The target was a type II toxin-antitoxin system HicA family toxin from a Deltaproteobacteria bacterium.

Target sequence: MARLTTSHAEKIAAKLGITPEKGRKHERVYIRWAGKIIASYGLRRGSRELSHDYVVSQIFITIRQAMDLARCPTSRDEYFETLRMHGHIPRE

Starting binder sequence: QSLAGYDAEDAQDIFEDFKESYQLLKKQQAEGGAVSPKSLALLEKGYQDAMKALQAARQKAEEEEENQ

Co-folded model of the target and the binder:
């Protein structure tokens, strides 16, 4: 079973060109489209192994799509097109 | 993806994470921004699922202490 790691969650932010921001407890990645926040997730870091599988629900994709975005084959533009096709961002 | 298997500390963090995501979109909706109803529904479900996972994790931790 595939699991999303902290490293994957960091690579997703990097692929999207986003610098995580300081939050209360954890850094947080804010995904914007047309100047509005459309999704966000926390980056949990610590001395123990932490699963970030919860992130996929917050950015509206499957675990496989998240892994593809983190690794290589899925671009930033493809991520946003997926969101548009599934009704998460408007068509202009 | 299932939220089962997190300990109480992690489940609390995840619950707060979903709550923040949901509240951010609700705030943008209140400010007149276009917000996908599908996105809100998925975050609301995730928020509810995270609450249930937190409650389950706390109950298991209490049961383990009482069984010592």

All structures and all gains or losses in binding were computational predictions, and none was checked by experiment.

## Variant 1: Q1E+D17E+Q28E

Binder Q1 grazed target V56 and I63, and binder Q28 lay against K36 and hydrogen-bonded to the I37 backbone. Binder D17 paired with target R28, rested on Y54 and hydrogen-bonded to Q58 and the G42 backbone.

The variant was predicted to bind about as well as the start, which remained the working design. E17 kept the R28 salt bridge and traded G42 for H26. E28 lost its hydrogen bond, while E1 paired with target R3. Gains and losses may have cancelled.

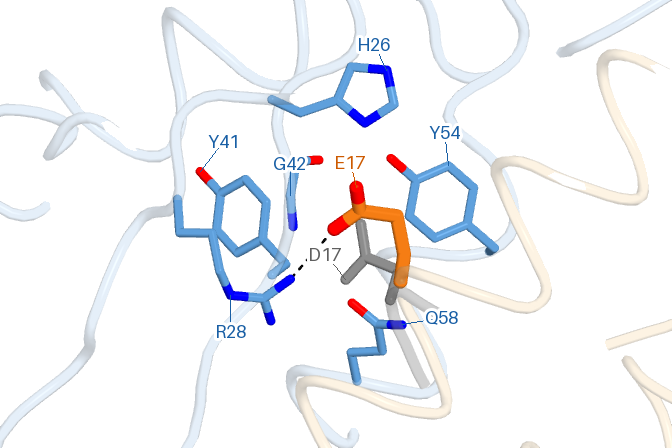
D17E near target H26, R28, G42, Y54 and Q58, with the old side chain gray, the new one orange and target residues blue. Here and below, any dashes link polar atoms that lie close in one sampled model; the text goes by what most predictions agree on, which may be fewer bonds.

## Variant 2: Q1P+F18Y+Q28R

Alongside binder Q1 and Q28, this variant changed F18, whose ring sat against target Y54, S57 and Q58.

Predicted binding was far worse, and the changes were dropped. Y18 hydrogen-bonded to target S57 and the Y54 backbone, P1 met D53 and Y54, and the new arginine touched I38 instead of bonding to I37. Binder D10 and D13 lost their salt bridges to target R44, though D17 gained one. That rearrangement, or the added positive charge near target K36, may have been costly.

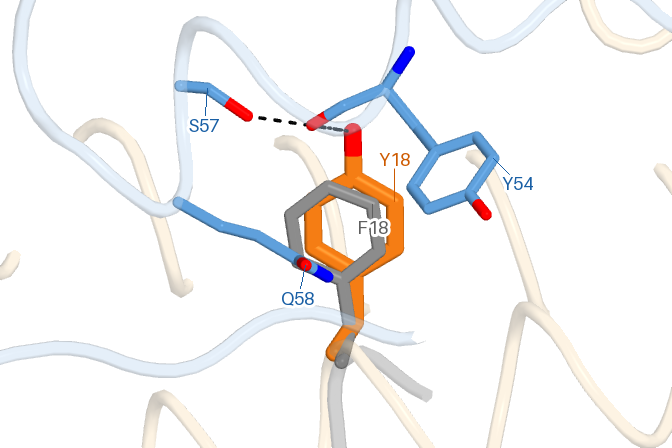
F18Y with target Y54, S57 and Q58.

## Variant 3: D7P+D13E+A30E

Binder D7 formed a salt bridge with target R48. D13 paired with target K25 and R44 and hydrogen-bonded to H26, while A30 had no lasting partner.

The variant was predicted to bind much like the working design and was not kept. P7 and E30 stayed clear of the target, but E13 held on to K25, H26 and R44. Keeping an acid at 13 probably preserved this charged patch, and the bridge from position 7 looked dispensable.

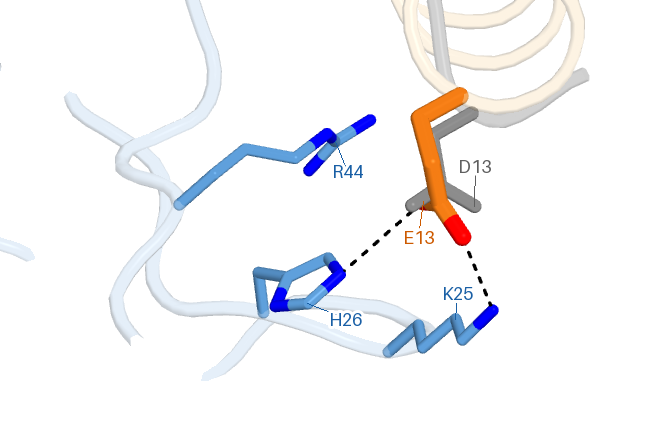
D13E with target K25, H26 and R44.

## Variant 4: Q23M+G33E+M51K

Binder Q23 and M51 made no persistent contact with the target. G33, in the loop between the binder's helices, brushed target K36.

This combination was predicted to bind better and became the working design. E33 settled against target K36 as binder Q28 let go of it, and binder K38 gained contact with H86. M23 and K51 remained off the interface. An acid beside a lysine was a plausible benefit, but no change was tested alone.

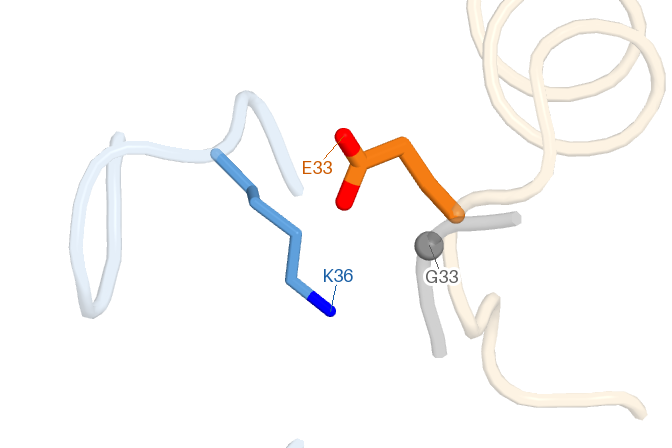
G33E beside target K36.

## Variant 5: D17E+E20Q+L24K

Binder D17 and E20 formed salt bridges with target R28, and D17 also bonded to G42 and Q58. Binder L24 leaned on target Y30 and I37.

The variant was predicted to bind worse and was set aside. The binder sat differently on the target: E17 paired with R28 and R44, Q20 lost contact, and K24 left Y30 while hydrogen-bonding to the I37 backbone. Binder S21 also lost its bond to R28. D17E had been tolerated in variant 1, so the cost may have come from weakening nonpolar packing at 20 and 24.

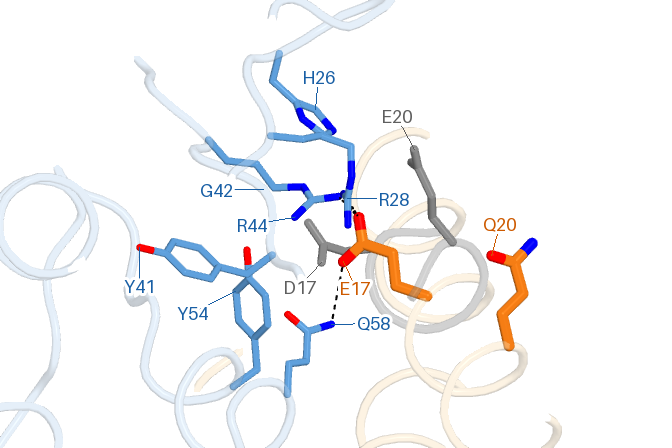
D17E+E20Q with target H26, R28, G42, R44, Y54 and Q58.

## Variant 6: F18I

Binder F18, on the first helix, contacted target Y54, S57 and Q58.

With isoleucine there, predicted binding was essentially unchanged, and the working design kept F18. I18 no longer reached S57 but still touched Y54 and Q58. A smaller hydrophobic side chain apparently filled the site well enough without an aromatic ring.

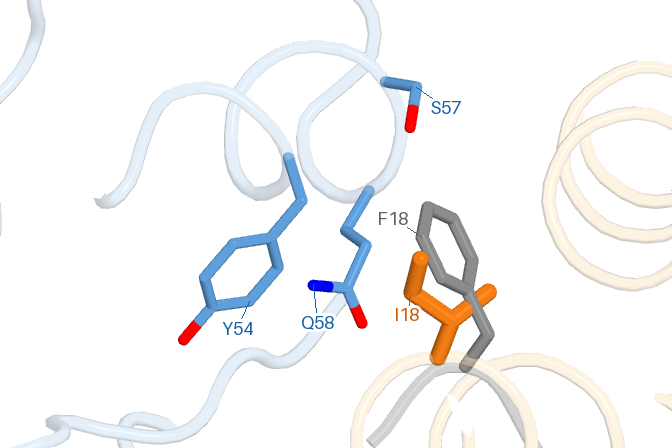
F18I with target Y54, S57 and Q58.

## Variant 7: E20L+L25M+E33D

Binder E20 lay along target R28 and paired with its charge. L25 lightly touched target I37 and I38, and E33 rested against K36.

The variant was predicted to bind neither better nor worse and was not adopted. L20 gave up the salt bridge but stayed against R28, M25 pressed on I38, and D33 formed a salt bridge with K36. Contact along the arginine may have mattered more than charge at 20, or the other changes may have compensated.

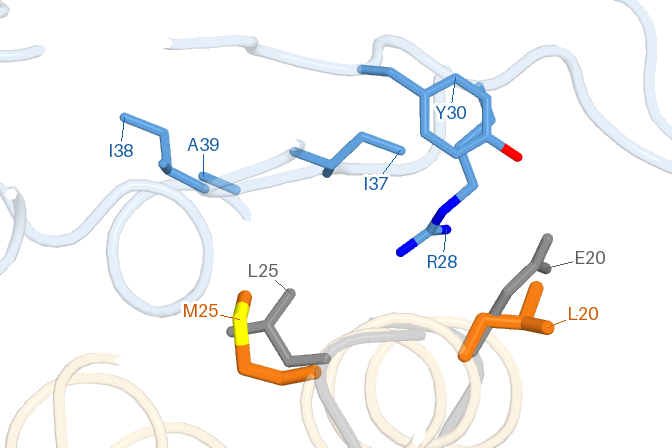
L25M+E20L with target R28, Y30, I37 and I38.

## Variant 8: I14D+Q28M+E33Q

Binder I14 sat against the ring of target Y54. Q28 hydrogen-bonded to the target's I37 backbone, and E33 touched K36.

The result was predicted to bind far worse and was discarded. D14 left Y54 for a salt bridge with R44, M28 only skimmed I37, and Q33 stayed against K36 without a charge. Replacing hydrophobic cover on Y54 with a carboxylate, which is costly to shield from water, was a likely cause, although the other changes could have contributed.

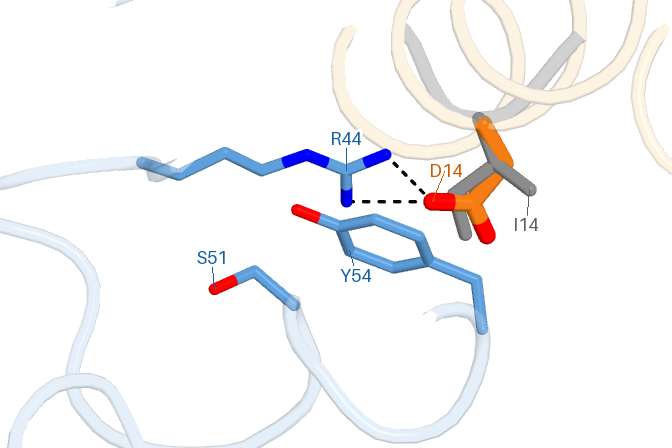
I14D with target R44, S51 and Y54.

## Variant 9: Y6K

Binder Y6, near the start of the first helix, made only glancing contact with target S51.

Lysine at this position was predicted to bind better, and the variant became the working design. K6 merely grazed target R48, and binder Q1 lost its contact with V56. The gain belonged to this one change, but the contacts did not explain it.

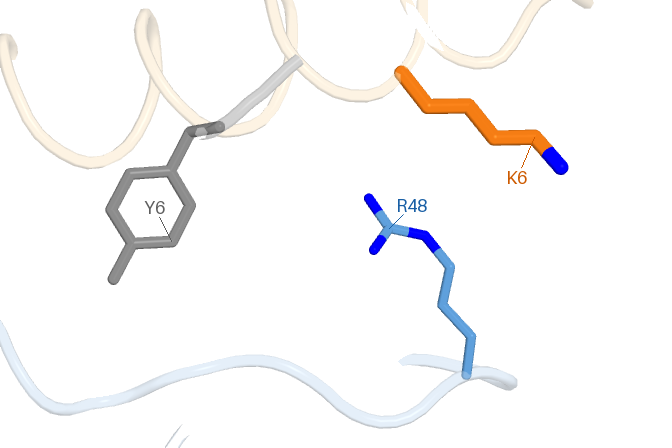
Y6K near target R48, with the old binder laid onto the new pose.

## Variant 10: L3Y+F18I+L42D

Binder L3 had no regular target partner, F18 touched target Y54, S57 and Q58, and L42 on the second helix rested against F60.

Together the changes were predicted to bind better, and all were carried forward. Y3 stayed off the target, I18 kept Y54 and Q58, and D42 remained against F60. Binder I14 gained contact with R44 and S21 with Q58, while E33 lost a salt bridge to K36 and K38 a hydrogen bond to H86. F18I alone had been neutral, so the gain probably involved the other changes or their combination, for reasons the contacts left unclear.

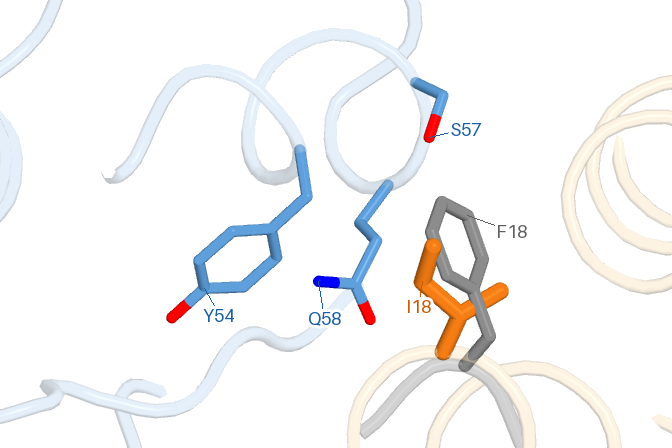
F18I with target Y54, S57 and Q58.

## Variant 11: E16Q+E20D+L25V

Binder E16 brushed target K25, E20 paired with and lay along R28, and L25 grazed I37 and I38.

The variant was predicted to bind worse, so the working design stood. D20 left R28 for a salt bridge with target R24, which Q16 also touched. V25 contacted F60, and binder L24 came off Y30. Aspartate may have been too short to lie along R28 as glutamate and leucine had.

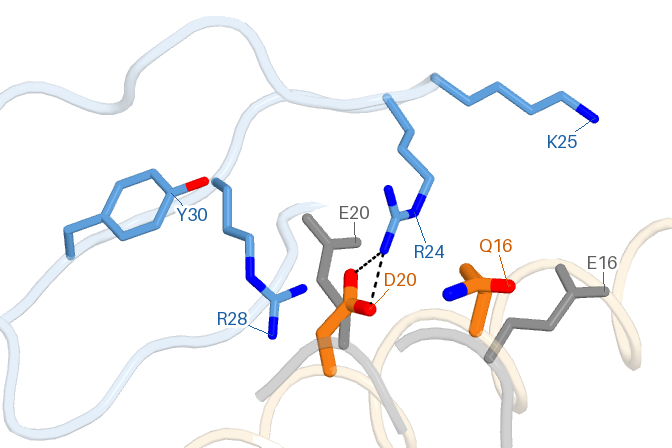
E20D+E16Q with target R24, K25, R28 and Y30.

## Variant 12: E20D+Q28E+L43K

Here the binder residues changed were E20, paired with target R28; Q28, bonded to the I37 backbone; and L43, nestled against Q58 and F60.

These changes were predicted to bind worse and were not retained. D20 again turned to R24, and E28 hardly reached I37. K43 stayed against F60 and hydrogen-bonded to Q58, but binder D17 and S21 lost interactions with Q58, and I18 left Y54. The lysine may have disturbed the network around Q58, though E20D could also have been responsible.

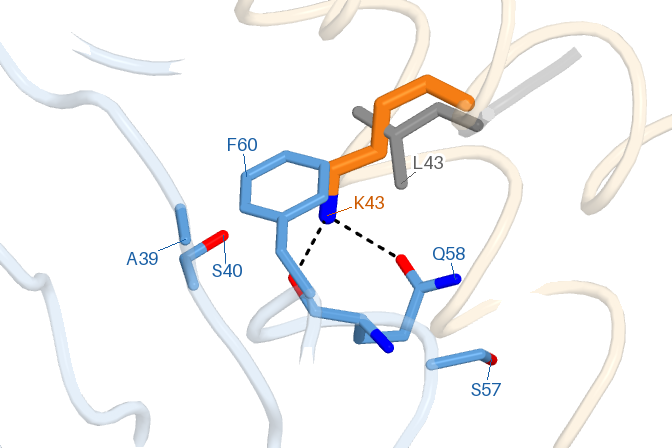
L43K with target S40, S57, Q58 and F60.

## Variant 13: K38H

Binder K38, early in the second helix, lay against target H88.

Histidine was predicted to bind about equally well, and lysine was kept. H38 only skimmed target H86, G87 and H88, which suggested that close contact from this position added little.

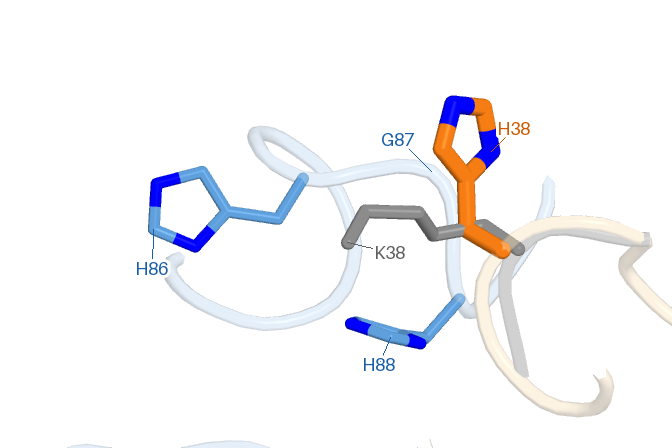
K38H with target H86, G87 and H88.

## Variant 14: D13E+S21D+S36Y

Binder D13 engaged target K25, H26 and R44. S21 hydrogen-bonded to target R28, S40 and Q58, and S36 bonded to the G87 backbone and touched H88.

The variant was predicted to bind far worse and was dropped. E13 kept only R44, and D21 only S40. Y36 spread over target I38, H88, I89 and P90 but lost the G87 bond, and binder I18 came off Y54. Since D13E had been tolerated in variant 3, the serine replacements were the likelier cause. A larger, charged residue at 21 probably fitted its tight polar site poorly.

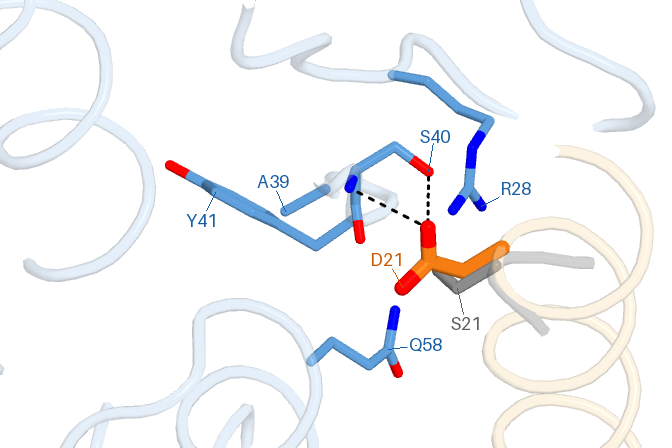
S21D with target R28, S40, Y41 and Q58.

## Variant 15: D13N+E33D+K38Y

Binder D13 formed salt bridges with target K25 and R44 and a hydrogen bond with H26. E33 was in light contact with K36, and K38 touched H88.

Predicted binding was worse, and the working design was unchanged. N13 only grazed its former partners, Y38 lost contact, and D33 paired with K36. E33D and a histidine at 38 had been tolerated earlier, making the lost charge at 13 the leading explanation, though not an isolated one.

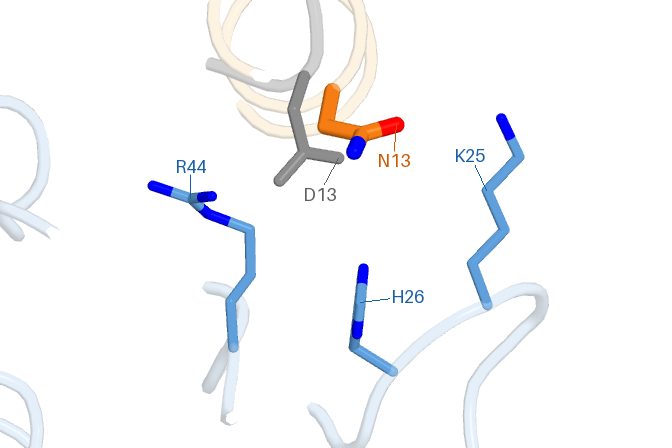
D13N with target K25, H26 and R44.

## Variant 16: D10Y

Binder D10 formed salt bridges with target R44 and R48.

The tyrosine variant was predicted to bind worse and was not kept. Y10 lay against target L50 and hydrogen-bonded to the S51 backbone, while binder D13 lost its bridge to K25 and I18 its contact with Y54. The new contacts apparently could not make up for removing an acid from between the arginines.

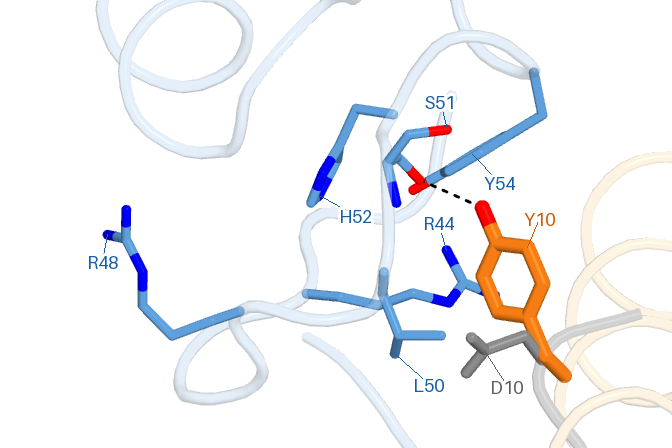
D10Y with target R44, R48, L50, S51 and Y54.

## Final design and the target's preferences

The best design overall was variant 10, carrying L3Y+Y6K+F18I+Q23M+G33E+L42D+M51K. It was predicted to bind far better than the start, with a confidently modelled interface.

Final binder sequence: QSYAGKDAEDAQDIFEDIKESYMLLKKQQAEGEAVSPKSLADLEKGYQDAKKALQAARQKAEEEEENQ

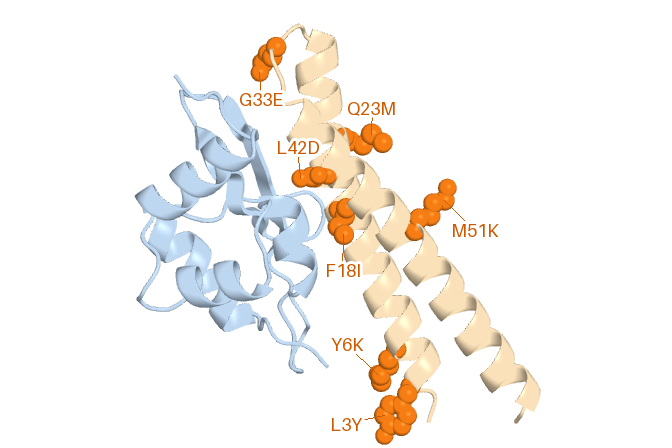
The final complex, with the target pale blue, the binder pale orange and side chains that differ from the start as orange spheres.

The predictions favored a first helix that presented acids to the target's basic face: binder D10 to R44 and R48, an acid at 13 to K25 and R44, and an acid at 17 to R28. Beside these they favored hydrophobic residues at 14 and 18 against target Y54, a small serine at 21 among R28, S40 and Q58, and leucine at 24 against Y30 and I37. Position 20 appeared to need a side chain that lay along R28, either glutamate or leucine.

In the loop and second helix, the favored design kept binder S36 and S39 near target H88, and L43 against Q58 and F60. It also had an acid at 33 near K36 and tolerated aspartate at 42. Lysine was preferred to tyrosine at 6, for no evident reason.

The changes to avoid were removing the acid at 10 or 13, shortening 20 to aspartate, adding charge at 14, 21, 24 or 43, and putting tyrosine at 18 or 36 or arginine at 28. Of these, only D10Y was tested alone, so the rest were inferences from grouped changes. New salt bridges or hydrogen bonds often failed to improve predicted binding when they displaced existing contacts.